Designing a nanobody against a UPF0033 domain-containing protein from Methanosarcinales

Target sequence: MIEVFGDTLKYHKRPLYFIMECLDARGLTCPIPLFYVKQRIEGMESGSLLEVFADDEKAKKTIPRWCGMHSHEVLEIVELGECFKILIRKS

Starting nanobody sequence: DVQLVESGGGVVQPGGSLRLSCVASGYSVSGLSVGWYRQAPGKEREKVAHISVLGTIYYADSAKGRFTISRDESKNTVYLQMNSLRPEDTAAYYCRALDIKTVDYYWGQGTLVTVSS

This is the structural model for those sequences.
């Protein structure tokens, strides 16, 4: 798989060209954000991307941990002030 | 283990500039999500700026337009360039690294910034 976006991703000046699903779990607390991530990923195709927004600090740890246990790849965690974003690729 | 050492703090007059450095060891800074935080006496620690593994950058409203975060992989260092400093920027400044694979985070010991006439 050849990455098309090179260094431009470091500066986030270009959109990602991957097919990406979005899950907004802001305002939800553990274990609910992880539950929704599990449900969404189960319905996705292998290699697809999931962008998760959340604001529960426990979810910042539990979602990546769950991903690792199930061989899904966490590509990025971005802190956005009052919330954060996790970018996941389904194995 | 990741170890972080901040430097570059000091005393500066209002309107002045300082450049803070956060030197990482034990891991490459390119695999870390790194943020700068500050804590003034009697106040809660607050996020100032953040740079992600893929280079996505965040600034708090108080920092926008005055502070610039950057990463130099060759020196394994994240910088915070602080311009147009104000007395309310006086605080201890800390860097925090997040290893996104292990979900472990690491704090530096801090560097003090004092902005006074």
């Amino acid at each position: 798989m050849i990455e098309v976006f090179g260094d431009t991703l470091k500066y986030h000046k270009r959109p990602l060209y991957f097919i990406m699903e979005c899950l907004d779990a802001r305002g939800l607390t553990c274990p609910i954000p992880l539950f929704y991530v599990k449900q969404r990923i189960e319905g996705m195709e292998s290699g697809s991307l999931l962008e998760v927004f959340a604001d529960d600090e426990k979810a910042k740890k539990t979602i990546p941990r769950w991903c690792g246990m199930h061989s899904h790849e966490v590509l990025e965690i971005v802190e956005l002030g009052e919330c954060f974003k996790i970018l996941i690729r389904k194995s | 283990d990741v170890q972080l050492v901040e430097s570059g703090g000091g005393v500066v007059q209002p309107g002045g500039s300082l450049r803070l450095s956060c030197v990482a060891s034990g891991y490459s800074v390119s695999g870390l999500s790194v943020g700068w935080y500050r804590q003034a006496p009697g106040k809660e620690r607050e996020k100032v700026a953040h740079i992600s593994v893929l280079g996505t950058i965040y600034y708090a409203d108080s920092a926008k337009g005055r502070f610039t975060i950057s990463r130099d992989e060759s020196k394994n260092t994240v910088y915070l360039q602080m311009n147009s400093l104000r007395p309310e920027d006086t605080a201890a400044y800390y860097c925090r690294a997040l290893d996104i694979k292990t979900v472990d985070y690491y704090w530096g010991q801090g560097t003090l910034v004092t902005v006074s006439s």

The site on the target combines helical residues (Glu57, Lys60, Lys61, Pro64, Arg65) with a strand stretch from Glu73 to Glu79 and the loop residues Leu80 and Gly81. Numbering runs sequentially along each chain, without an antibody scheme. Every structure and every verdict on binding here comes from computation, not measurement. Each round changes the nanobody and is compared with the baseline, the best design so far.

1. What does S52D do in CDR2? The modelled interaction gets weaker. Neither the starting design nor this variant can be placed reliably on the target, so no contact explains the cost of trading a small hydroxyl for a negative charge.

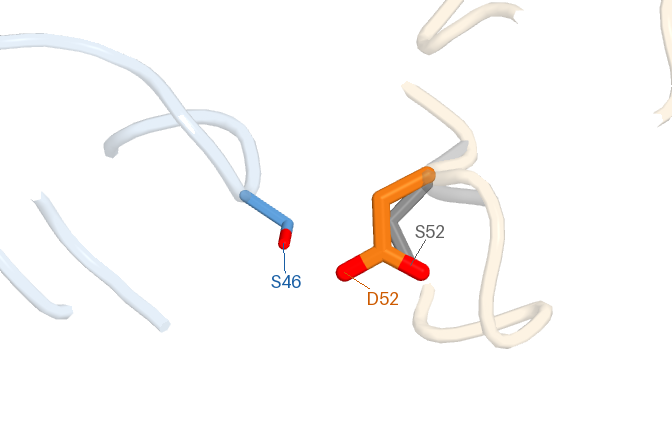
S52D near the target's Ser46, with the old binder laid onto the new pose, the old side chain in gray, the new one in orange and target residues in blue. Throughout, dashed lines are the polar contacts of just the one model drawn; the text follows the consensus of the predictions, so the two can differ.

2. How does the opposite charge, S52K, fare? It also weakens the modelled interaction, and the pose remains uncertain. Since both charges lose to serine, the position may prefer something small and neutral.

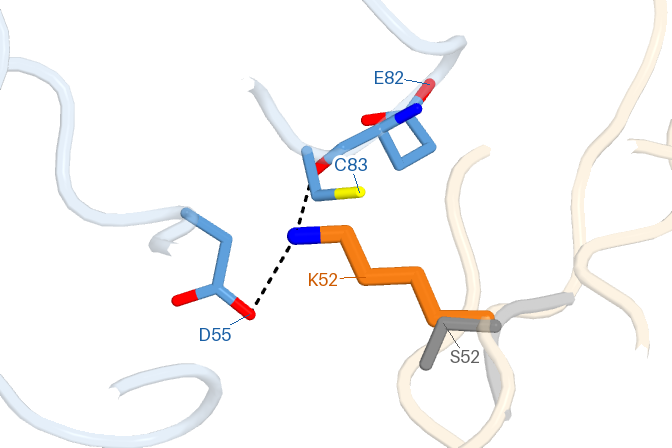
S52K with the target's Asp55, Glu82 and Cys83, the old binder laid onto the new pose.

3. What comes of L54Q and I57S together in CDR2? The result is a weaker modelled interaction. Both swap hydrophobic side chains for polar ones, but their effects cannot be separated, and there is no dependable pose to interpret. The starting design remains the baseline.

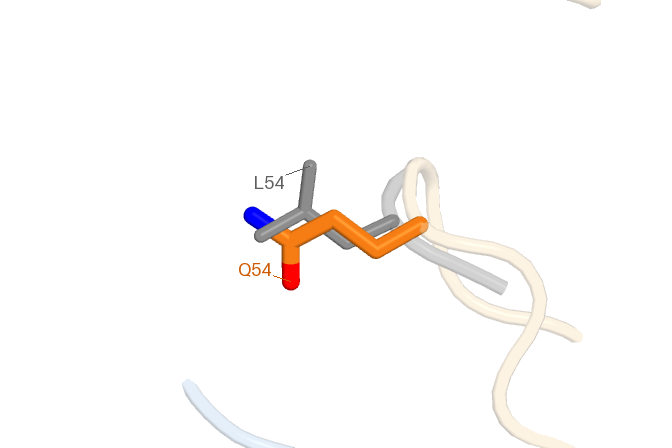
L54Q, with the old binder laid onto the new pose and no target residue near enough to draw.

4. What happens with V103G in CDR3? The modelled interaction becomes far stronger. A credible pose appears, with the nanobody's Gly103 just grazing the target's helical Lys60, Lys61 and Pro64. Glycine has no side chain and allows unusual backbone angles, so it probably lets the loop lie against the helix where valine would not fit. The substitution enters the baseline.

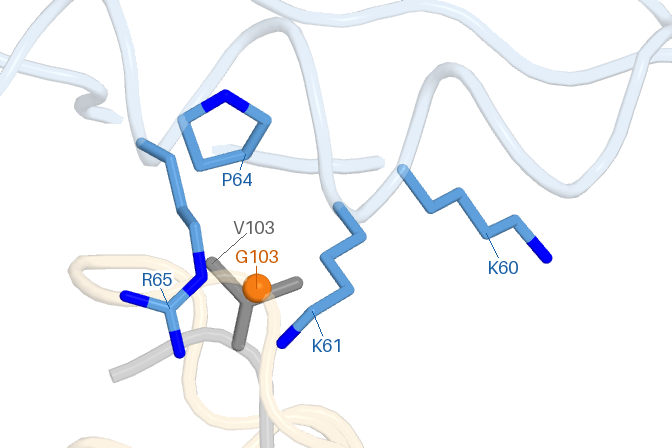
V103G with the target's Lys60, Lys61, Pro64 and Arg65.

5. And D99N, in the same loop? This strengthens the modelled interaction and is carried forward. Neither aspartate nor asparagine makes a lasting contact with the target, so the cause is not visible at the interface. Removing a negative charge may help the loop's shape or its approach to the target's acidic strand.

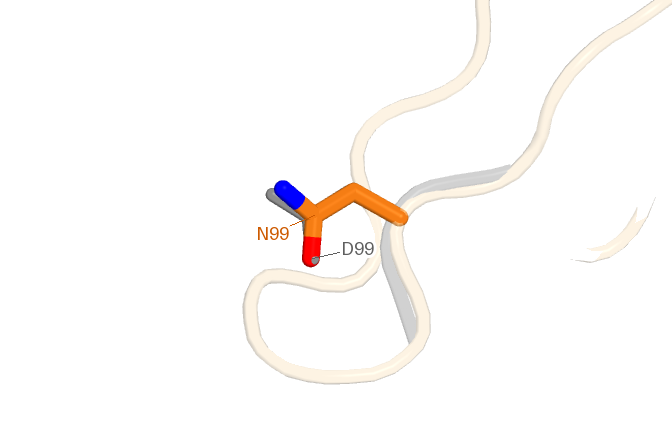
D99N, with no target residue close enough to be shown.

6. What does the charge reversal R96E do in CDR3? The modelled interaction weakens. The nanobody's Arg96 forms a salt bridge with the target's Glu57, while sitting near the like-charged Lys60. Glutamate bridges to the target's Lys61 instead, but bringing a negative charge toward Glu57 may outweigh that gain. Arginine stays.

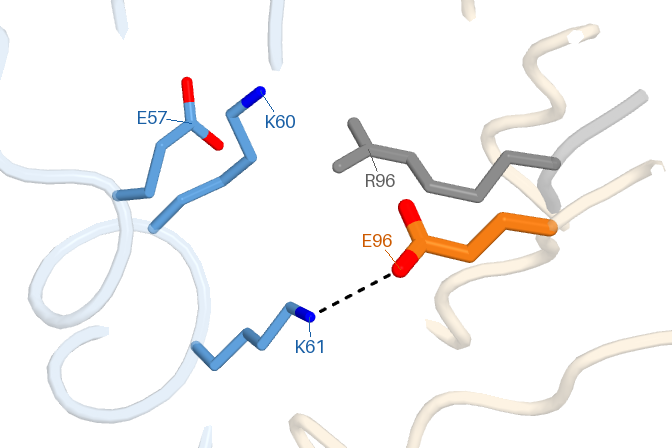
R96E with the target's Glu57, Lys60 and Lys61.

7. What is the effect of H50K in CDR2? The modelled interaction is much weaker. The nanobody's His50 rests against the target's Glu79, and with lysine the pose becomes unreliable. Although a positive charge looks like a match for glutamate, the fit of the compact ring seems to matter more.

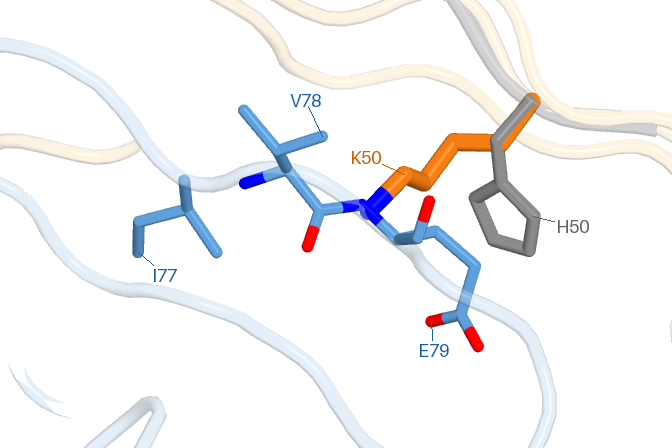
H50K with the target's Ile77, Val78 and Glu79, the variant laid onto the earlier design's pose.

8. How does G103I play out in CDR3? It makes the modelled interaction far weaker. Glycine's light touch on the target's Lys60, Lys61 and Pro64 gives way to an uncertain pose. Isoleucine branches next to the backbone, as valine does, and probably crowds the same helix.

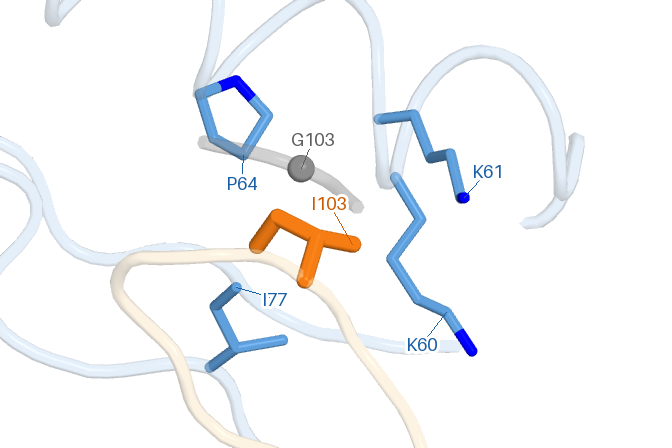
G103I with the target's Lys60, Lys61, Pro64 and Ile77.

9. What about G103V, which restores the original residue? Again the modelled interaction weakens sharply. The nanobody loses its defined position against the target's helix, showing that Asn99 does not make up for the absence of Gly103.

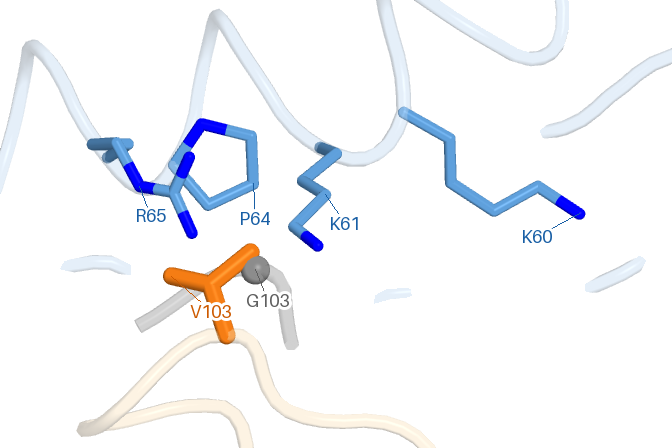
G103V with the target's Lys60, Lys61, Pro64 and Arg65.

10. What if T56N in CDR2 accompanies G103V? The pair leaves the modelled interaction far weaker. The baseline's Thr56 lies against the target's Val78 and its Gly103 skims the helix, whereas the variant has no trustworthy pose. G103V causes such a loss alone, so little can be said of asparagine except that it offers no rescue.

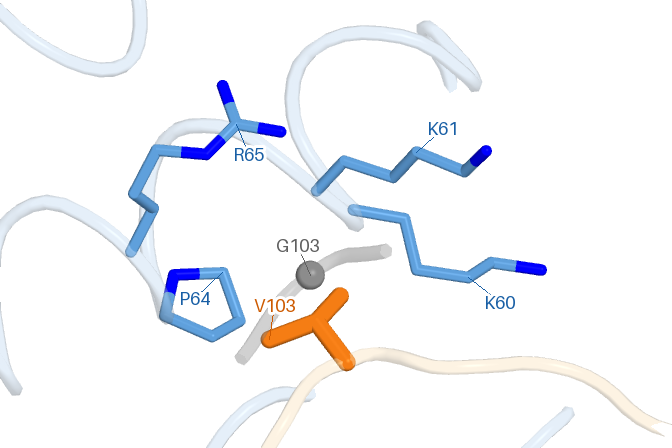
G103V in the double variant, with the target's Lys60, Lys61, Pro64 and Arg65.

11. What do I100R and G103R do together in CDR3? They greatly weaken the modelled interaction, and the pose is no longer dependable. The nanobody's Ile100 nestles against the target's Val74, Glu76 and Ile77, a partly hydrophobic patch suited to a nonpolar side chain. Arginine there could spoil the packing, while at 103 it would bring bulk and positive charge toward the target's lysines. Either could be responsible.

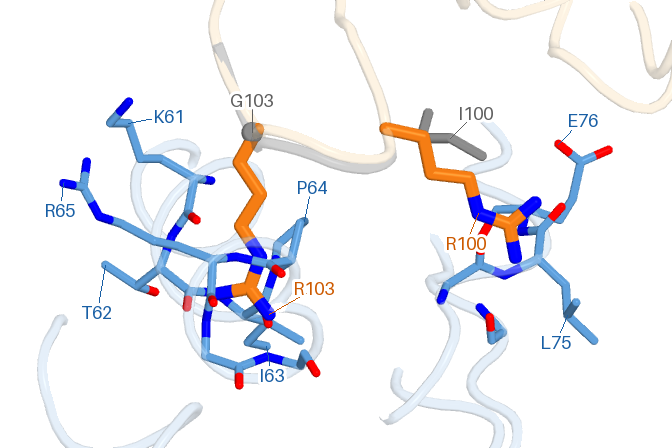
I100R and G103R laid onto the earlier design's pose, with target residues including Lys61, Pro64, Arg65, Val74 and Glu76.

12. How do H50Y in CDR2 and L98I in CDR3 fare? The modelled interaction drops a long way. In the baseline, His50 meets the target's Glu79 and Leu98 leans on the target's Lys60, but the variant cannot be positioned with confidence. A larger ring or a shifted branch could upset a snug fit, though the pair does not reveal which.

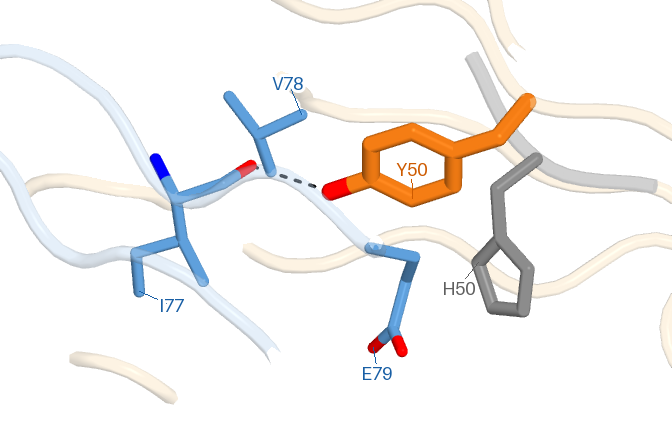
H50Y with the target's Ile77, Val78 and Glu79.

13. What follows from K101Y with G103E in CDR3? A far weaker modelled interaction follows, with no settled pose. Tyrosine cannot reproduce the salt bridge from the nanobody's Lys101 to the target's Glu73. Glutamate at 103 might seem to suit the target's nearby lysines, but it needs room that may not exist. Neither substitution can be blamed alone.

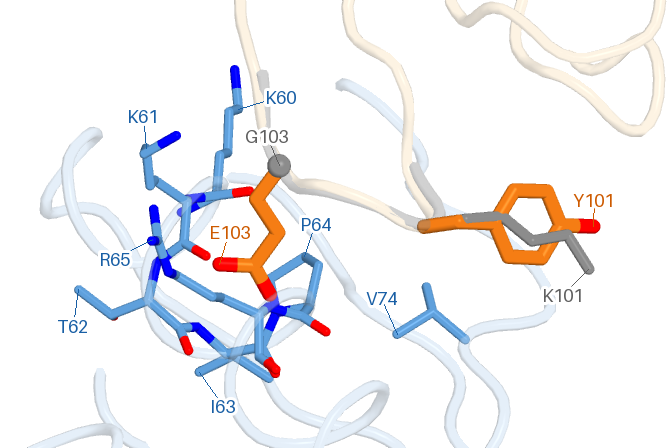
G103E and K101Y laid onto the earlier design's pose, with target residues including Lys60, Lys61, Pro64, Arg65 and Val74.

14. What does L54D do in CDR2? The modelled interaction becomes much weaker. The nanobody's Leu54 lies against the target's Glu76 and hydrogen-bonds to it through its own backbone. With aspartate the pose turns doubtful, plausibly because a packing surface is replaced by a charge that repels Glu76.

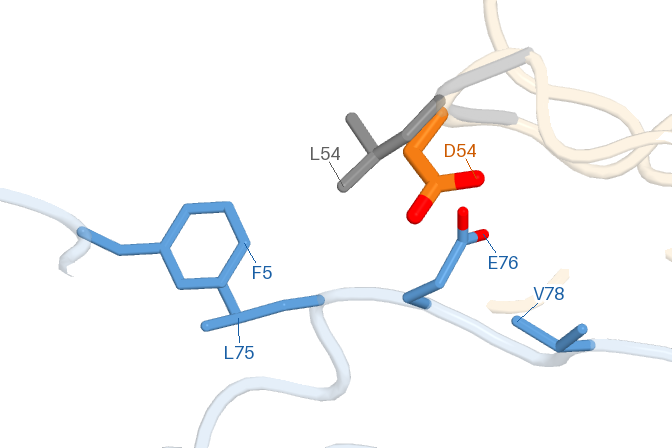
L54D with the target's Phe5, Leu75, Glu76 and Val78, the variant laid onto the earlier design's pose.

15. And V53L, next door? It weakens the modelled interaction by a wide margin. Leucine keeps valine's backbone hydrogen bond to the target's Glu76, yet the nanobody's Lys47 and Arg96 both lose their salt bridges to the target's Glu57. The longer side chain may shift how the whole nanobody sits.

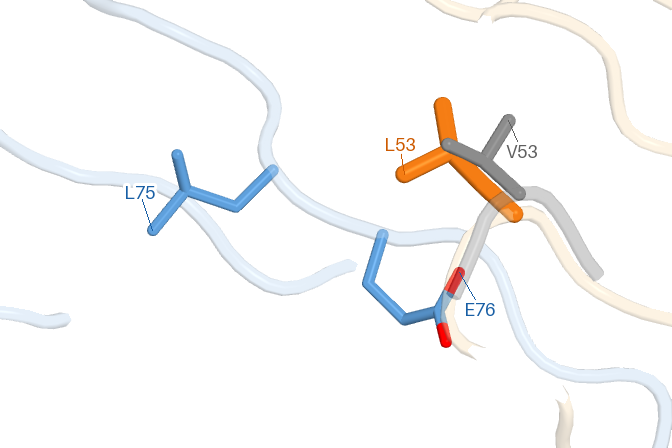
V53L with the target's Leu75 and Glu76.

16. What is the result of G55K and Y58K in CDR2? The modelled interaction is far weaker, and the pose is uncertain. The baseline's Gly55 brushes the target's Glu76, and its Tyr58 spreads across Glu79, Leu80 and Gly81. Lysines may complement those glutamates in charge, but they offer neither glycine's backbone freedom nor tyrosine's flat face. Their separate effects are unknown.

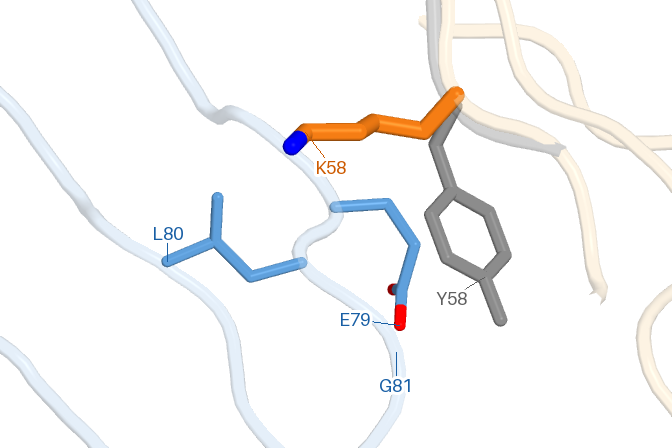
Y58K with the target's Glu79, Leu80 and Gly81, the variant laid onto the earlier design's pose.

17. What happens with L98V and D104A in CDR3? Together they make the modelled interaction much weaker, leaving no convincing pose. Valine has less reach than the nanobody's Leu98, which contacts the target's Lys60, and alanine cannot form Asp104's salt bridge to the target's Lys61. Both probably loosen the hold on the helix, in unknown proportions.

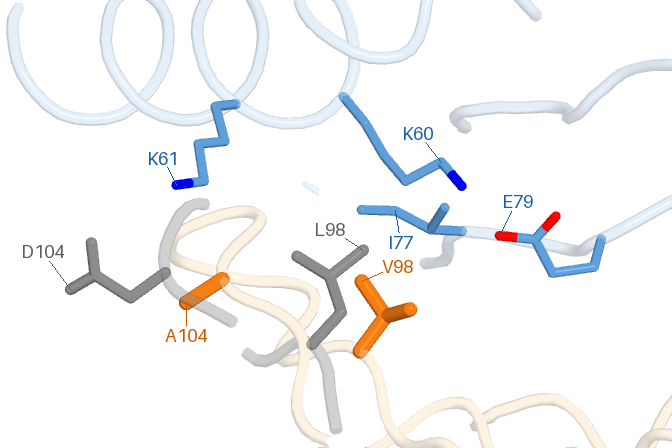
L98V and D104A with the target's Lys60, Lys61, Ile77 and Glu79.

18. How does R96N compare in CDR3? The modelled interaction is about the same, so the baseline stands. Asparagine makes no persistent target contact, giving up both arginine's bridge to Glu57 and its closeness to Lys60. That attraction and repulsion may roughly cancel, which would suggest that R96E suffers more from adding a negative charge than from losing the bridge.

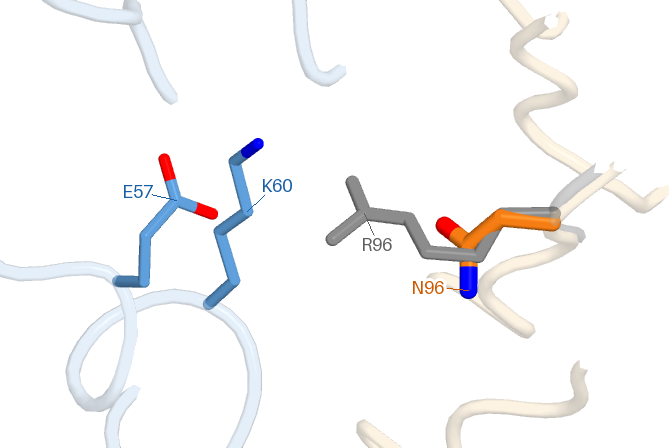
R96N with the target's Glu57 and Lys60.

19. What do T56S in CDR2 and Y105W in CDR3 bring? The modelled interaction gets stronger, and both join the baseline. Serine keeps threonine's contact with the target's Val78. Tryptophan lightly reaches the target's Glu57 and Lys60, where tyrosine has no regular contact. The larger ring may extend the interface, but neither substitution is tested alone.

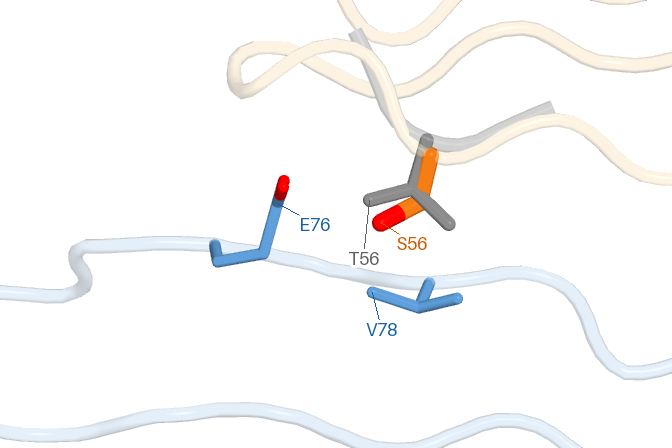
T56S with the target's Glu76 and Val78.

The best design overall carries T56S, D99N, V103G and Y105W. Its modelled interaction is far stronger than the starting design's, although confidence in the predicted interface is only moderate.

Final nanobody sequence: DVQLVESGGGVVQPGGSLRLSCVASGYSVSGLSVGWYRQAPGKEREKVAHISVLGSIYYADSAKGRFTISRDESKNTVYLQMNSLRPEDTAAYYCRALNIKTGDWYWGQGTLVTVSS

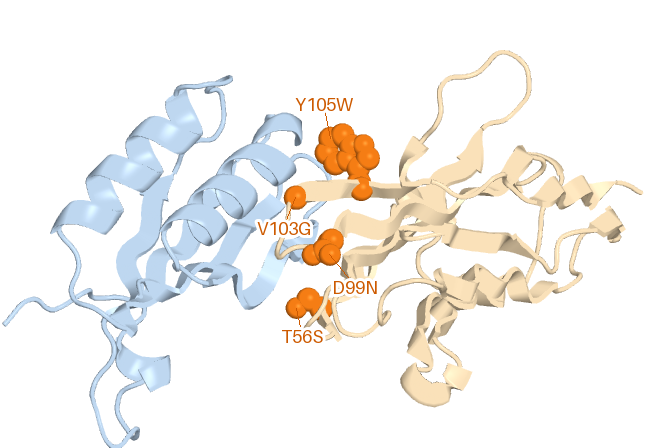
The final complex, with the target in pale blue, the binder in pale orange and side chains that differ from the start as orange spheres.

What does this target want from a binder? Against its helix, the predictions most clearly favor glycine at nanobody position 103. Nearby, the nanobody's Leu98 contacts the target's Lys60 and Ile77, and Asp104 pairs with Lys61. Along the strand, nonpolar Ile100 covers the target's Val74, Glu76 and Ile77, while Lys101 pairs with Glu73. These four nanobody residues are changed only in pairs, so their individual importance is less certain.

In CDR2, the predictions favor histidine at 50 against the target's Glu79, and a small hydroxyl at 52 with valine at 53 and leucine at 54, all hydrogen-bonding to Glu76. The best design also has serine at 56 against the target's Val78 and aromatic Tyr58 over Glu79 to Gly81. Its framework Lys47, never varied, bridges to the target's Glu57 and Glu79. Neutral asparagine is preferred to aspartate at 99, tryptophan at 105 is favored in combination with Ser56, and 96 accepts arginine or asparagine.

The predictions argue against bulk at 103, a longer side chain at 53, either charge at 52, lysine at 50, and acids at 54 or 96. Although this site is rich in charge, a close fit appears to count for more than adding opposite charges.